# Side-chain swaps in a nanobody against Aliivibrio DOPA 4,5-dioxygenase

Target, DOPA 4,5-dioxygenase from Aliivibrio: MPQLDIHGYHIHVYFDESNIDYAIALTESVHKEYGYELGRINKKPVGPHPVWSRQVSFKQENYDEVLTYLTLHQNGLSILIHPLTDDEYLDHTQSAVWLGTPLKLDISIFTKK

Starting nanobody, numbered sequentially along the chain: QVQLVESGGGLVQPGGSLRLSCAASGFTFGGMSGYTMGWFRQAPGQGLEAVAAIFGFTDIPYYADSVKGRFTISRDNSKNTLYLQMNSLRAEDTAVYYCAAAENPNRVRPSNFAYWGQGTLVTVSS

Modelled complex:
Amino acid sequence: MPQLDIHGYHIHVYFDESNIDYAIALTESVHKEYGYELGRINKKPVGPHPVWSRQVSFKQENYDEVLTYLTLHQNGLSILIHPLTDDEYLDHTQSAVWLGTPLKLDISIFTKK
Amino acid sequence: QVQLVESGGGLVQPGGSLRLSCAASGFTFGGMSGYTMGWFRQAPGQGLEAVAAIFGFTDIPYYADSVKGRFTISRDNSKNTLYLQMNSLRAEDTAVYYCAAAENPNRVRPSNFAYWGQGTLVTVSS
């Protein structure tokens, strides 16, 4: 496999009507402590994400702290953690980490054409 | 057997500050930290609305959009006390403020909270 440079990380916290308050509070807490960008609240599937979600961006140097924080605070939510490289397909498949129940992403958007 | 008693309400001018306390008792083993606790308010002629909460075990805070940046929720588990620091108060913050507690709610809504205090009045007026 070619060596891929990691330019940062995303987390995606997934939720629905029943747990949105906790999920949003969690993303804001992670962003305040460790993140550099807080995404919009998506109350519909967007891109590869099959349900409601919110993104937080963070740097590789904070990975251990973010992972520890999320492990302790995920509270039954599904959470995707993936690197940002030039290979979005690998970022969302082999290189992805899941907390809670993994979701089926729409990865066909990375392989079309 | 969970009992909640609010204090610290009163009259304050717009732009002022006030700190509410909620003394709690009757929690099981694990004490207060295993409960989600929060503040709700009811203005005259209005329904209850969420103000702020701290989720059980995680201590992650929740804030209604109308109070973000102005209010700070905190708790001291060794004293079984929940606090609400209210800064930059506005006339629309006038309400009876209730302390509430629940086991493991995923939404901060009145219907998800089982234990309630009797309320403390906050009046913001010149």
């Amino acid at each position: 496999m070619p060596q891929l440079d990691i330019h940062g990380y995303h987390i995606h916290v997934y939720f629905d009507e029943s747990n949105i308050d906790y999920a949003i509070a969690l993303t804001e807490s992670v962003h305040k402590e460790y993140g550099y960008e807080l995404g919009r609240i998506n109350k519909k599937p967007v891109g590869p994400h099959p349900v409601w979600s919110r993104q937080v961006s963070f740097k590789q140097e904070n990975y251990d702290e973010v992972l520890t924080y999320l492990t302790l605070h995920q509270n039954g939510l599904s959470i995707l953690i993936h690197p940002l490289t030039d290979d979005e397909y690998l970022d969302h498949t082999q290189s992805a980490v899941w907390l809670g129940t993994p979701l089926k992403l729409d990865i066909s958007i990375f392989t079309k054409k | 057997q969970v009992q909640l008693v609010e204090s610290g309400g009163g009259l304050v001018q717009p732009g002022g500050s006030l700190r509410l306390s909620c003394a709690a008792s009757g929690f099981t083993f694990g004490g207060m930290s295993g409960y989600t606790m929060g503040w709700f308010r009811q203005a005259p002629g209005q329904g209850l609305e969420a103000v702020a909460a701290i989720f059980g075990f995680t201590d992650i805070p929740y804030y209604a959009d109308s109070v973000k940046g102005r209010f700070t929720i905190s708790r001291d588990n060794s004293k079984n006390t929940l606090y609400l620091q209210m800064n930059s108060l506005r006339a629309e913050d006038t309400a009876v403020y209730y302390c509430a507690a629940a086991e493991n709610p995923n939404r901060v809504r009145p219907s998800n909270f089982a234990y309630w205090g009797q309320g403390t009045l906050v009046t913001v007026s010149s």

All structures and outcomes here were computed rather than measured, and real binding may differ.

## CDR2 and the CDR3 tip

The first mutant put valine in place of the binder's Phe55 and glutamate in place of Tyr62. Our model estimated that these swaps greatly diminished binding. Both CDR2 rings had rested against target Asp21, with Phe55 also meeting target Tyr22. The mutant could not be placed reliably, but a new carboxylate near Asp21 may have been repelled.

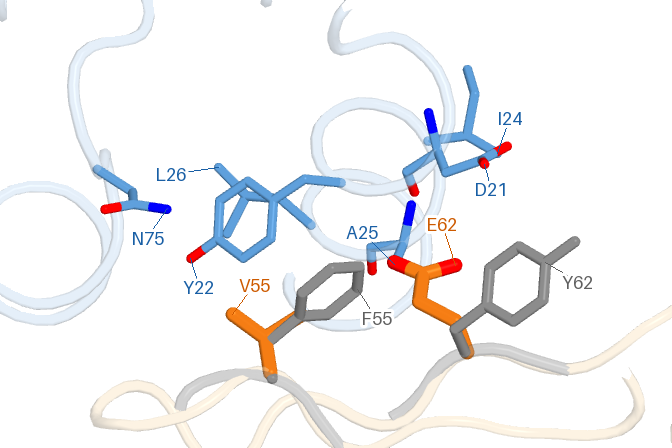
Valine at 55 and glutamate at 62, overlaid on the earlier pose near target Asp21 and Tyr22, with old side chains gray, new ones orange and target residues blue. Here and below, any dashes link polar atoms that lie close in one sampled model; the text follows the consensus of the predictions, so the two can differ.

Change: glutamate in place of Ile60 and tyrosine in place of Arg107. Predicted effect on the binder's hold: much looser. In CDR2, Ile60 had covered target Tyr22, Ala25, Leu26 and His73, a largely nonpolar patch ill suited to a charge. In CDR3, Arg107 had formed salt bridges with target Glu17 and Asp21, which tyrosine cannot do. No dependable arrangement emerged.

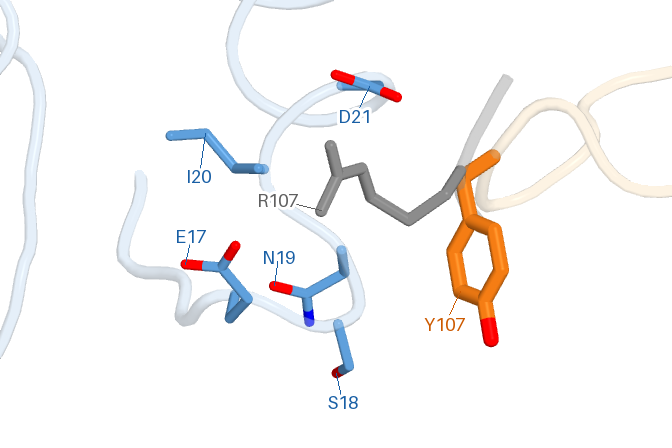
Tyrosine in place of Arg107, with target Glu17 through Asp21.

The binder with leucine in place of Pro61 and tyrosine in place of Val108 was predicted to underperform the running best. Pro61 had only grazed target Ala25, while Val108 had hydrogen-bonded through its backbone to target Asp21. With the mutant's placement uncertain, these contacts did not explain the loss.

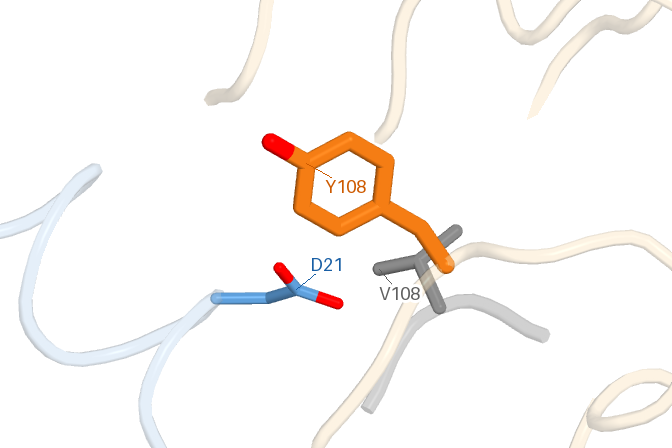
Tyrosine in place of Val108, with target Asp21.

Assessed next was arginine in place of Thr58 with tyrosine in place of Arg107, and modelled binding was far weaker than that of the running best. Thr58 had sat against target Tyr22 and His73, hydrogen-bonding to both. The complex was unresolved, leaving crowding at 58 and loss of the Arg107 salt bridges as possible causes.

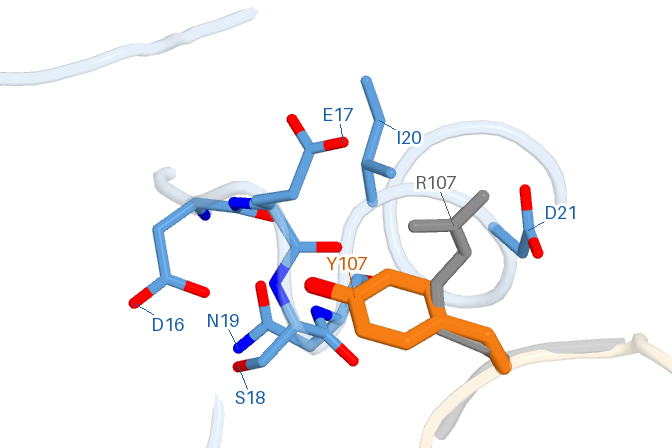
Tyrosine at 107, overlaid on the earlier pose near target Glu17 and Asp21.

Our model estimated that valine in place of Phe55 with histidine in place of Arg107 left binding about unchanged. The binder shifted: Val55 met target Ala25, His107 hydrogen-bonded to target Asp21, and binder Phe57 reached target Leu26 and His73. These contacts may have offset the lost salt bridges. The starting design remained the running best.

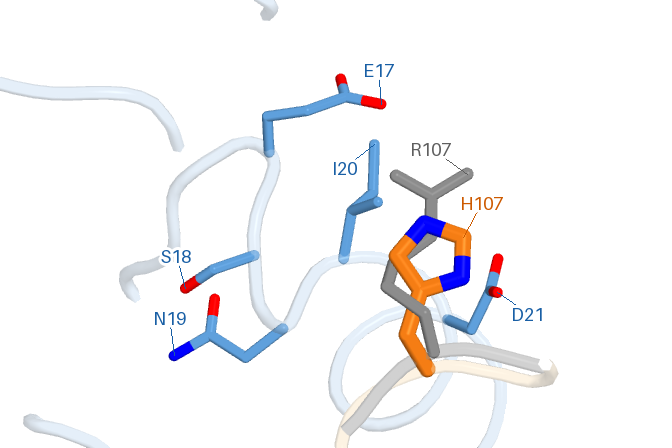
Histidine in place of Arg107, with target Glu17 through Asp21.

Change: serine in place of Phe55 and glutamine in place of Ile60. Expected hold on the target: far looser. Both original side chains had lain against target Tyr22. Polar replacements probably covered that ring and its neighbors poorly, though the model gave no trustworthy geometry.

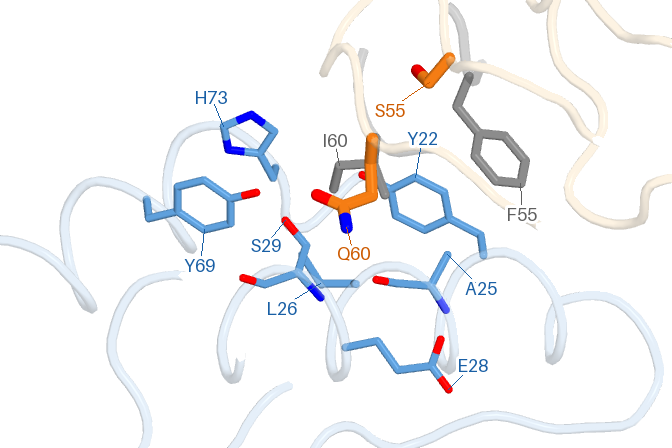
Serine at 55 and glutamine at 60, overlaid on the earlier pose near target Tyr22, Ala25 and His73.

The mutant with glutamate in place of Ile60 and phenylalanine in place of Arg107 fell far short of the running best in predicted binding. It found no clear placement. Like the earlier Glu60 mutant, it charged a nonpolar contact and removed the positive partner of target Glu17 and Asp21, and either could have hurt.

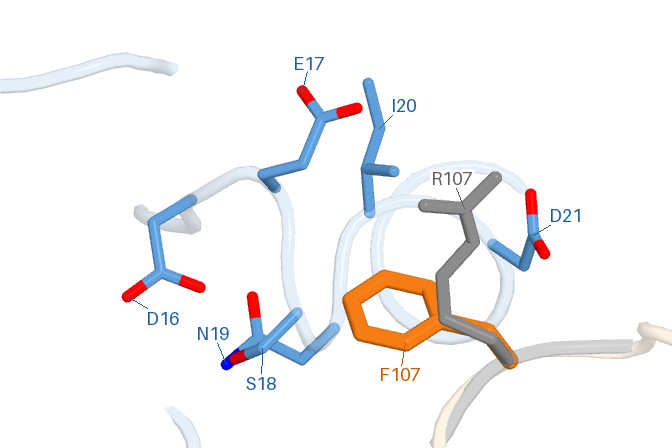
Phenylalanine at 107, overlaid on the earlier pose near target Glu17 and Asp21.

## CDR3 and the interface rim

For lysine in place of Asn106 with tyrosine in place of Asn112, computed binding was stronger than that of the running best. Asn106 had touched only target Asn19. Lys106 lay along target Asn19, Tyr22 and Asn75 and made a backbone-to-backbone hydrogen bond with Tyr22. Neither residue at 112 made lasting contact, so lysine's longer reach was a plausible but unisolated cause. Both swaps were kept.

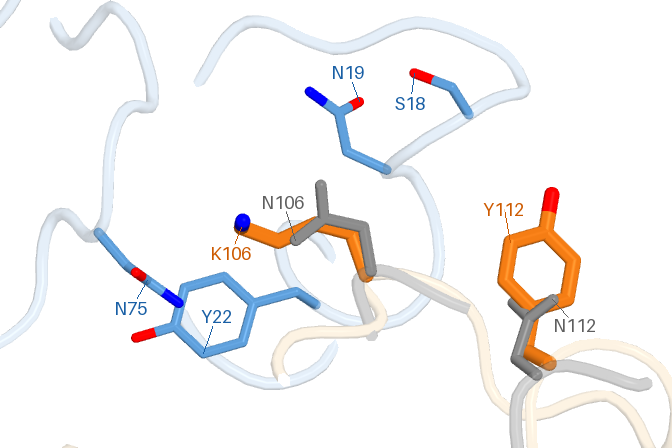
Lysine at 106 and tyrosine at 112, with target Asn19, Tyr22 and Asn75.

Our model estimated that alanine in place of Gly56 with aspartate in place of Ser111 boosted binding. Neither position consistently touched the target before or after, so contacts did not explain the gain. Both swaps joined the running best.

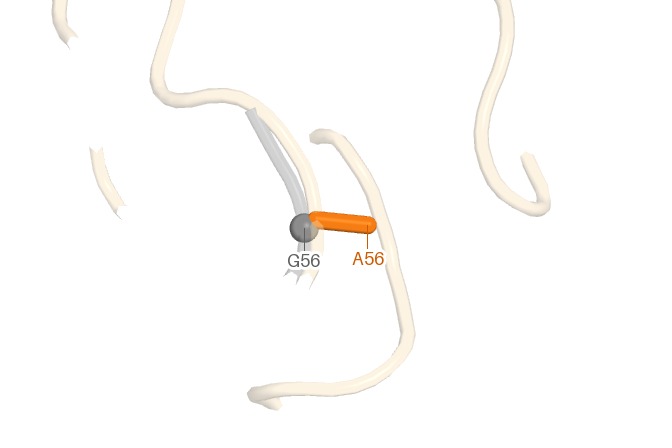
Alanine in place of Gly56, with no target residue near enough to draw.

Change: lysine in place of Arg107 and tyrosine in place of Val108. Modelled hold: much looser. Lys107 kept the salt bridge to target Glu17 but lost that to Asp21, while Tyr108 retained the backbone bond to Asp21. The binder shifted, breaking the hydrogen bond from its Thr58 to target Tyr22. Lysine's compact amine may have spanned the two acids less well than arginine's broad guanidinium.

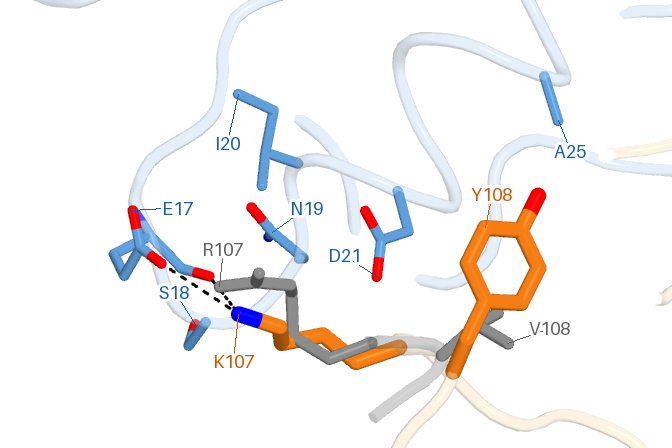
Lysine at 107 and tyrosine at 108, with target Glu17, Ser18 and Asp21.

## The loops around target Asp21 and Tyr22

The binder with tyrosine in place of both Thr58 and Arg107 was predicted to trail the running best by a wide margin. Its position was ambiguous. A bulky ring may have fitted poorly where Thr58 had met target Tyr22 and His73, and the charge facing target Glu17 and Asp21 was again gone.

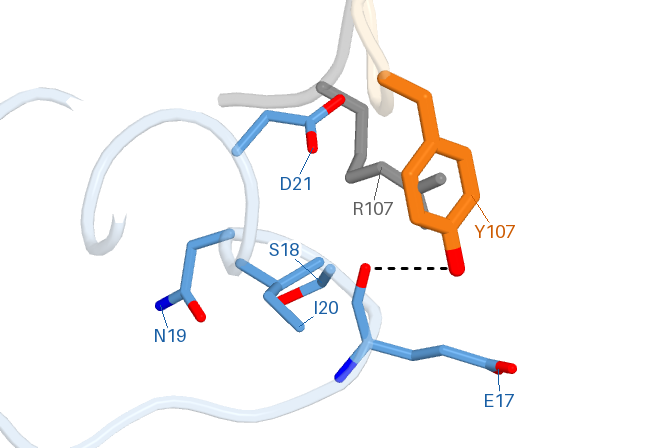
Tyrosine in place of Arg107, with target Glu17 through Asp21.

With valine in place of both Thr58 and Pro105, expected binding was far stronger than that of the running best. Val58 gave up the hydrogen bond to target Tyr22 but still nestled against it and His73, suggesting that threonine's branched shape mattered more than its hydroxyl. Position 105 stayed out of steady contact. Binder Lys106 gained a hydrogen bond to the backbone of target Asn75, while framework Lys68 lost its salt bridge to target Glu28. Removing proline may have let CDR3 settle, so either swap could have contributed. Both were carried forward.

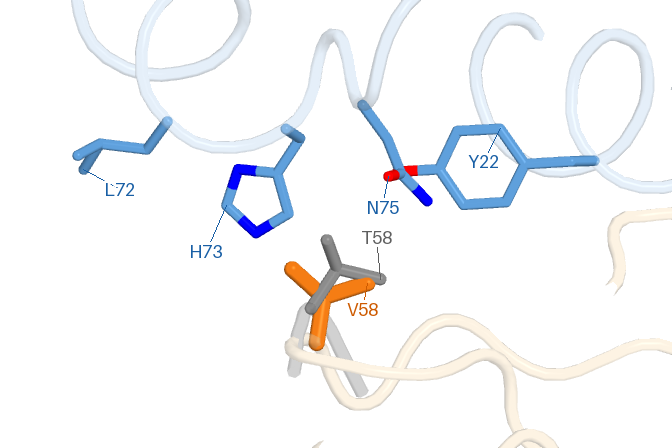
Valine in place of Thr58, with target Tyr22, Leu72, His73 and Asn75.

Our model estimated that valine in place of Phe55 with arginine in place of Tyr62 sharply diminished binding. The rings flanking target Asp21 were gone, and no convincing complex formed. Alongside Val55, both charges at 62 had now fared badly, pointing toward lost aromatic packing more than charge alone.

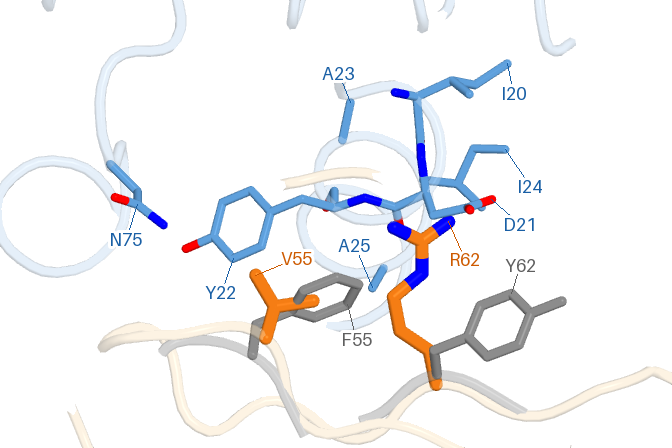
Valine at 55 and arginine at 62, overlaid on the earlier pose near target Asp21 and Tyr22.

Change: alanine in place of Tyr62 and glycine in place of Lys106. Predicted hold: far looser. Ala62 lost contact with target Asp21 and only brushed Ala25. Gly106 preserved the backbone bonds to target Asp21 and Tyr22 but lost the packing against Asn19, Tyr22 and Asn75. Backbone pairing apparently could not make up for the missing side chains.

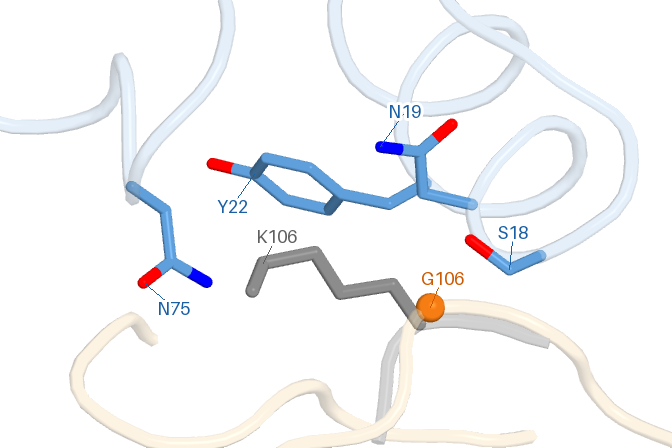
Glycine in place of Lys106, with target Asn19, Tyr22 and Asn75.

The mutant with valine in place of Phe55 and threonine in place of Tyr112 underperformed the running best in modelled binding. Val55 traded target Asp21 for Ala25, and binder Val58 and Ile60 both slipped off target Tyr22. Thr112 lost tyrosine's faint contact with target Glu17 and Ser18. The Phe55 ring may have helped position CDR2.

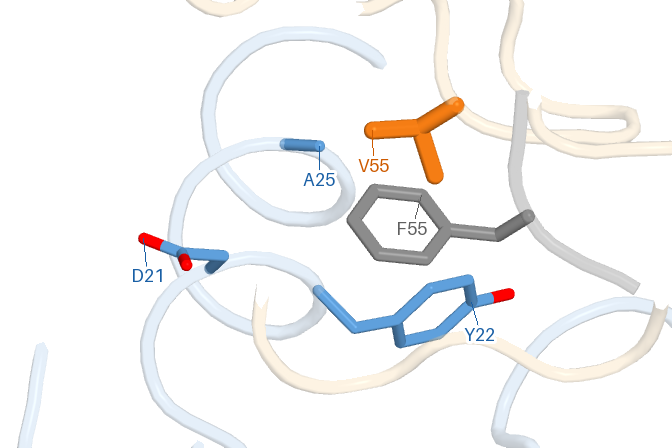
Valine in place of Phe55, with target Asp21, Tyr22 and Ala25.

For lysine in place of Arg107 with asparagine in place of Val108, computed binding was far weaker than that of the running best. Both original residues had engaged target Asp21, and the new contacts could not be established. Keeping a positive charge at 107 was again insufficient, although 108 had changed both times.

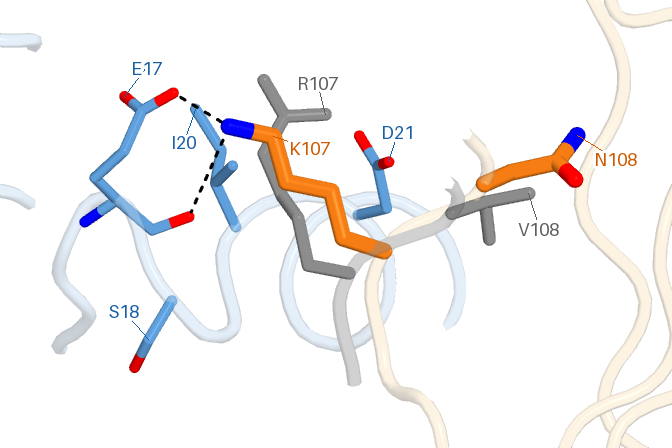
Lysine at 107 and asparagine at 108, with target Glu17 and Asp21.

Our model estimated that tyrosine in place of Ala56 with arginine in place of Val108 greatly reduced binding. Ala56 had skimmed target Asn75, and Val108 had leaned on target Asp21 while bonding to it through the backbone. The larger residues may have crowded these spots, but there was no reliable structure to check.

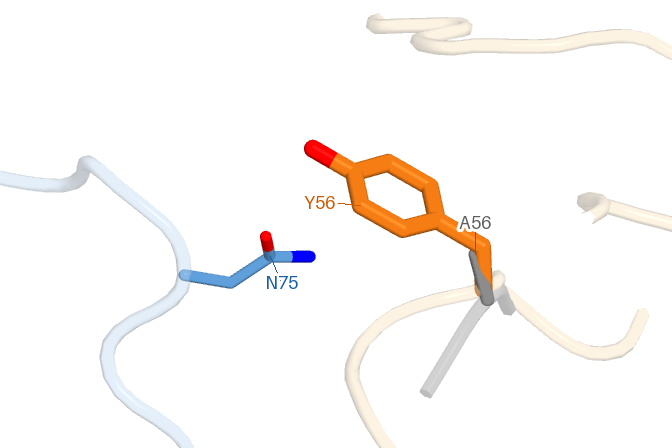
Tyrosine at 56, overlaid on the earlier pose near target Asn75.

Change: leucine in place of Ile60 and tryptophan in place of Tyr112. Expected hold: looser. Leu60 stayed on target Tyr22 and Ala25 but exchanged His73 for Leu26, while Trp112 settled against target Ser18. Branching at 60 may have mattered as well as nonpolar character, though the tryptophan could also have been responsible.

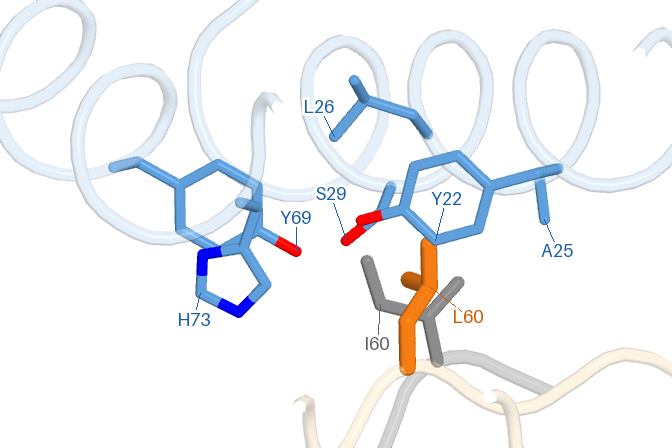
Leucine in place of Ile60, with target Tyr22, Ala25, Leu26 and His73.

## The whole interface

The overall best design carried Ala56, Val58, Val105, Lys106, Asp111 and Tyr112. It was predicted to bind far better than the start, with a confidently modelled interface.

Its sequence: QVQLVESGGGLVQPGGSLRLSCAASGFTFGGMSGYTMGWFRQAPGQGLEAVAAIFAFVDIPYYADSVKGRFTISRDNSKNTLYLQMNSLRAEDTAVYYCAAAENVKRVRPDYFAYWGQGTLVTVSS

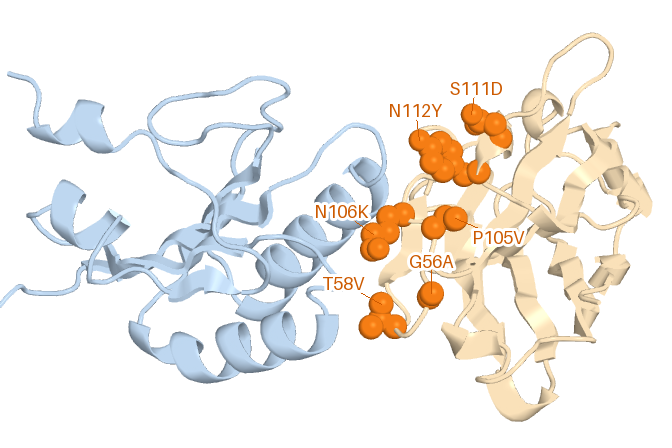
The final complex, target pale blue and binder pale orange, with side chains that differ from the start as orange spheres.

The predictions favored a binder that covered target Tyr22 and complemented the neighboring acids. In CDR2, that meant rings at 55 and 62 beside target Asp21, and compact, branched Val58 and Ile60 against target Tyr22 and His73. In CDR3, it meant a long Lys106 along target Asn19, Tyr22 and Asn75, Arg107 bridging target Glu17 and Asp21, and a small Val108 with its backbone bonded to Asp21. Binder Asn104 also hydrogen-bonded to target Asn75.

The predictions disfavored polar or charged residues at 60, large ones at 58, and replacement of Tyr62 or Val108. Losing Phe55 or Arg107 was tolerated only when Val55 and His107 came together in a shifted pose. Because every mutant carried two swaps, each single-position preference remained an inference.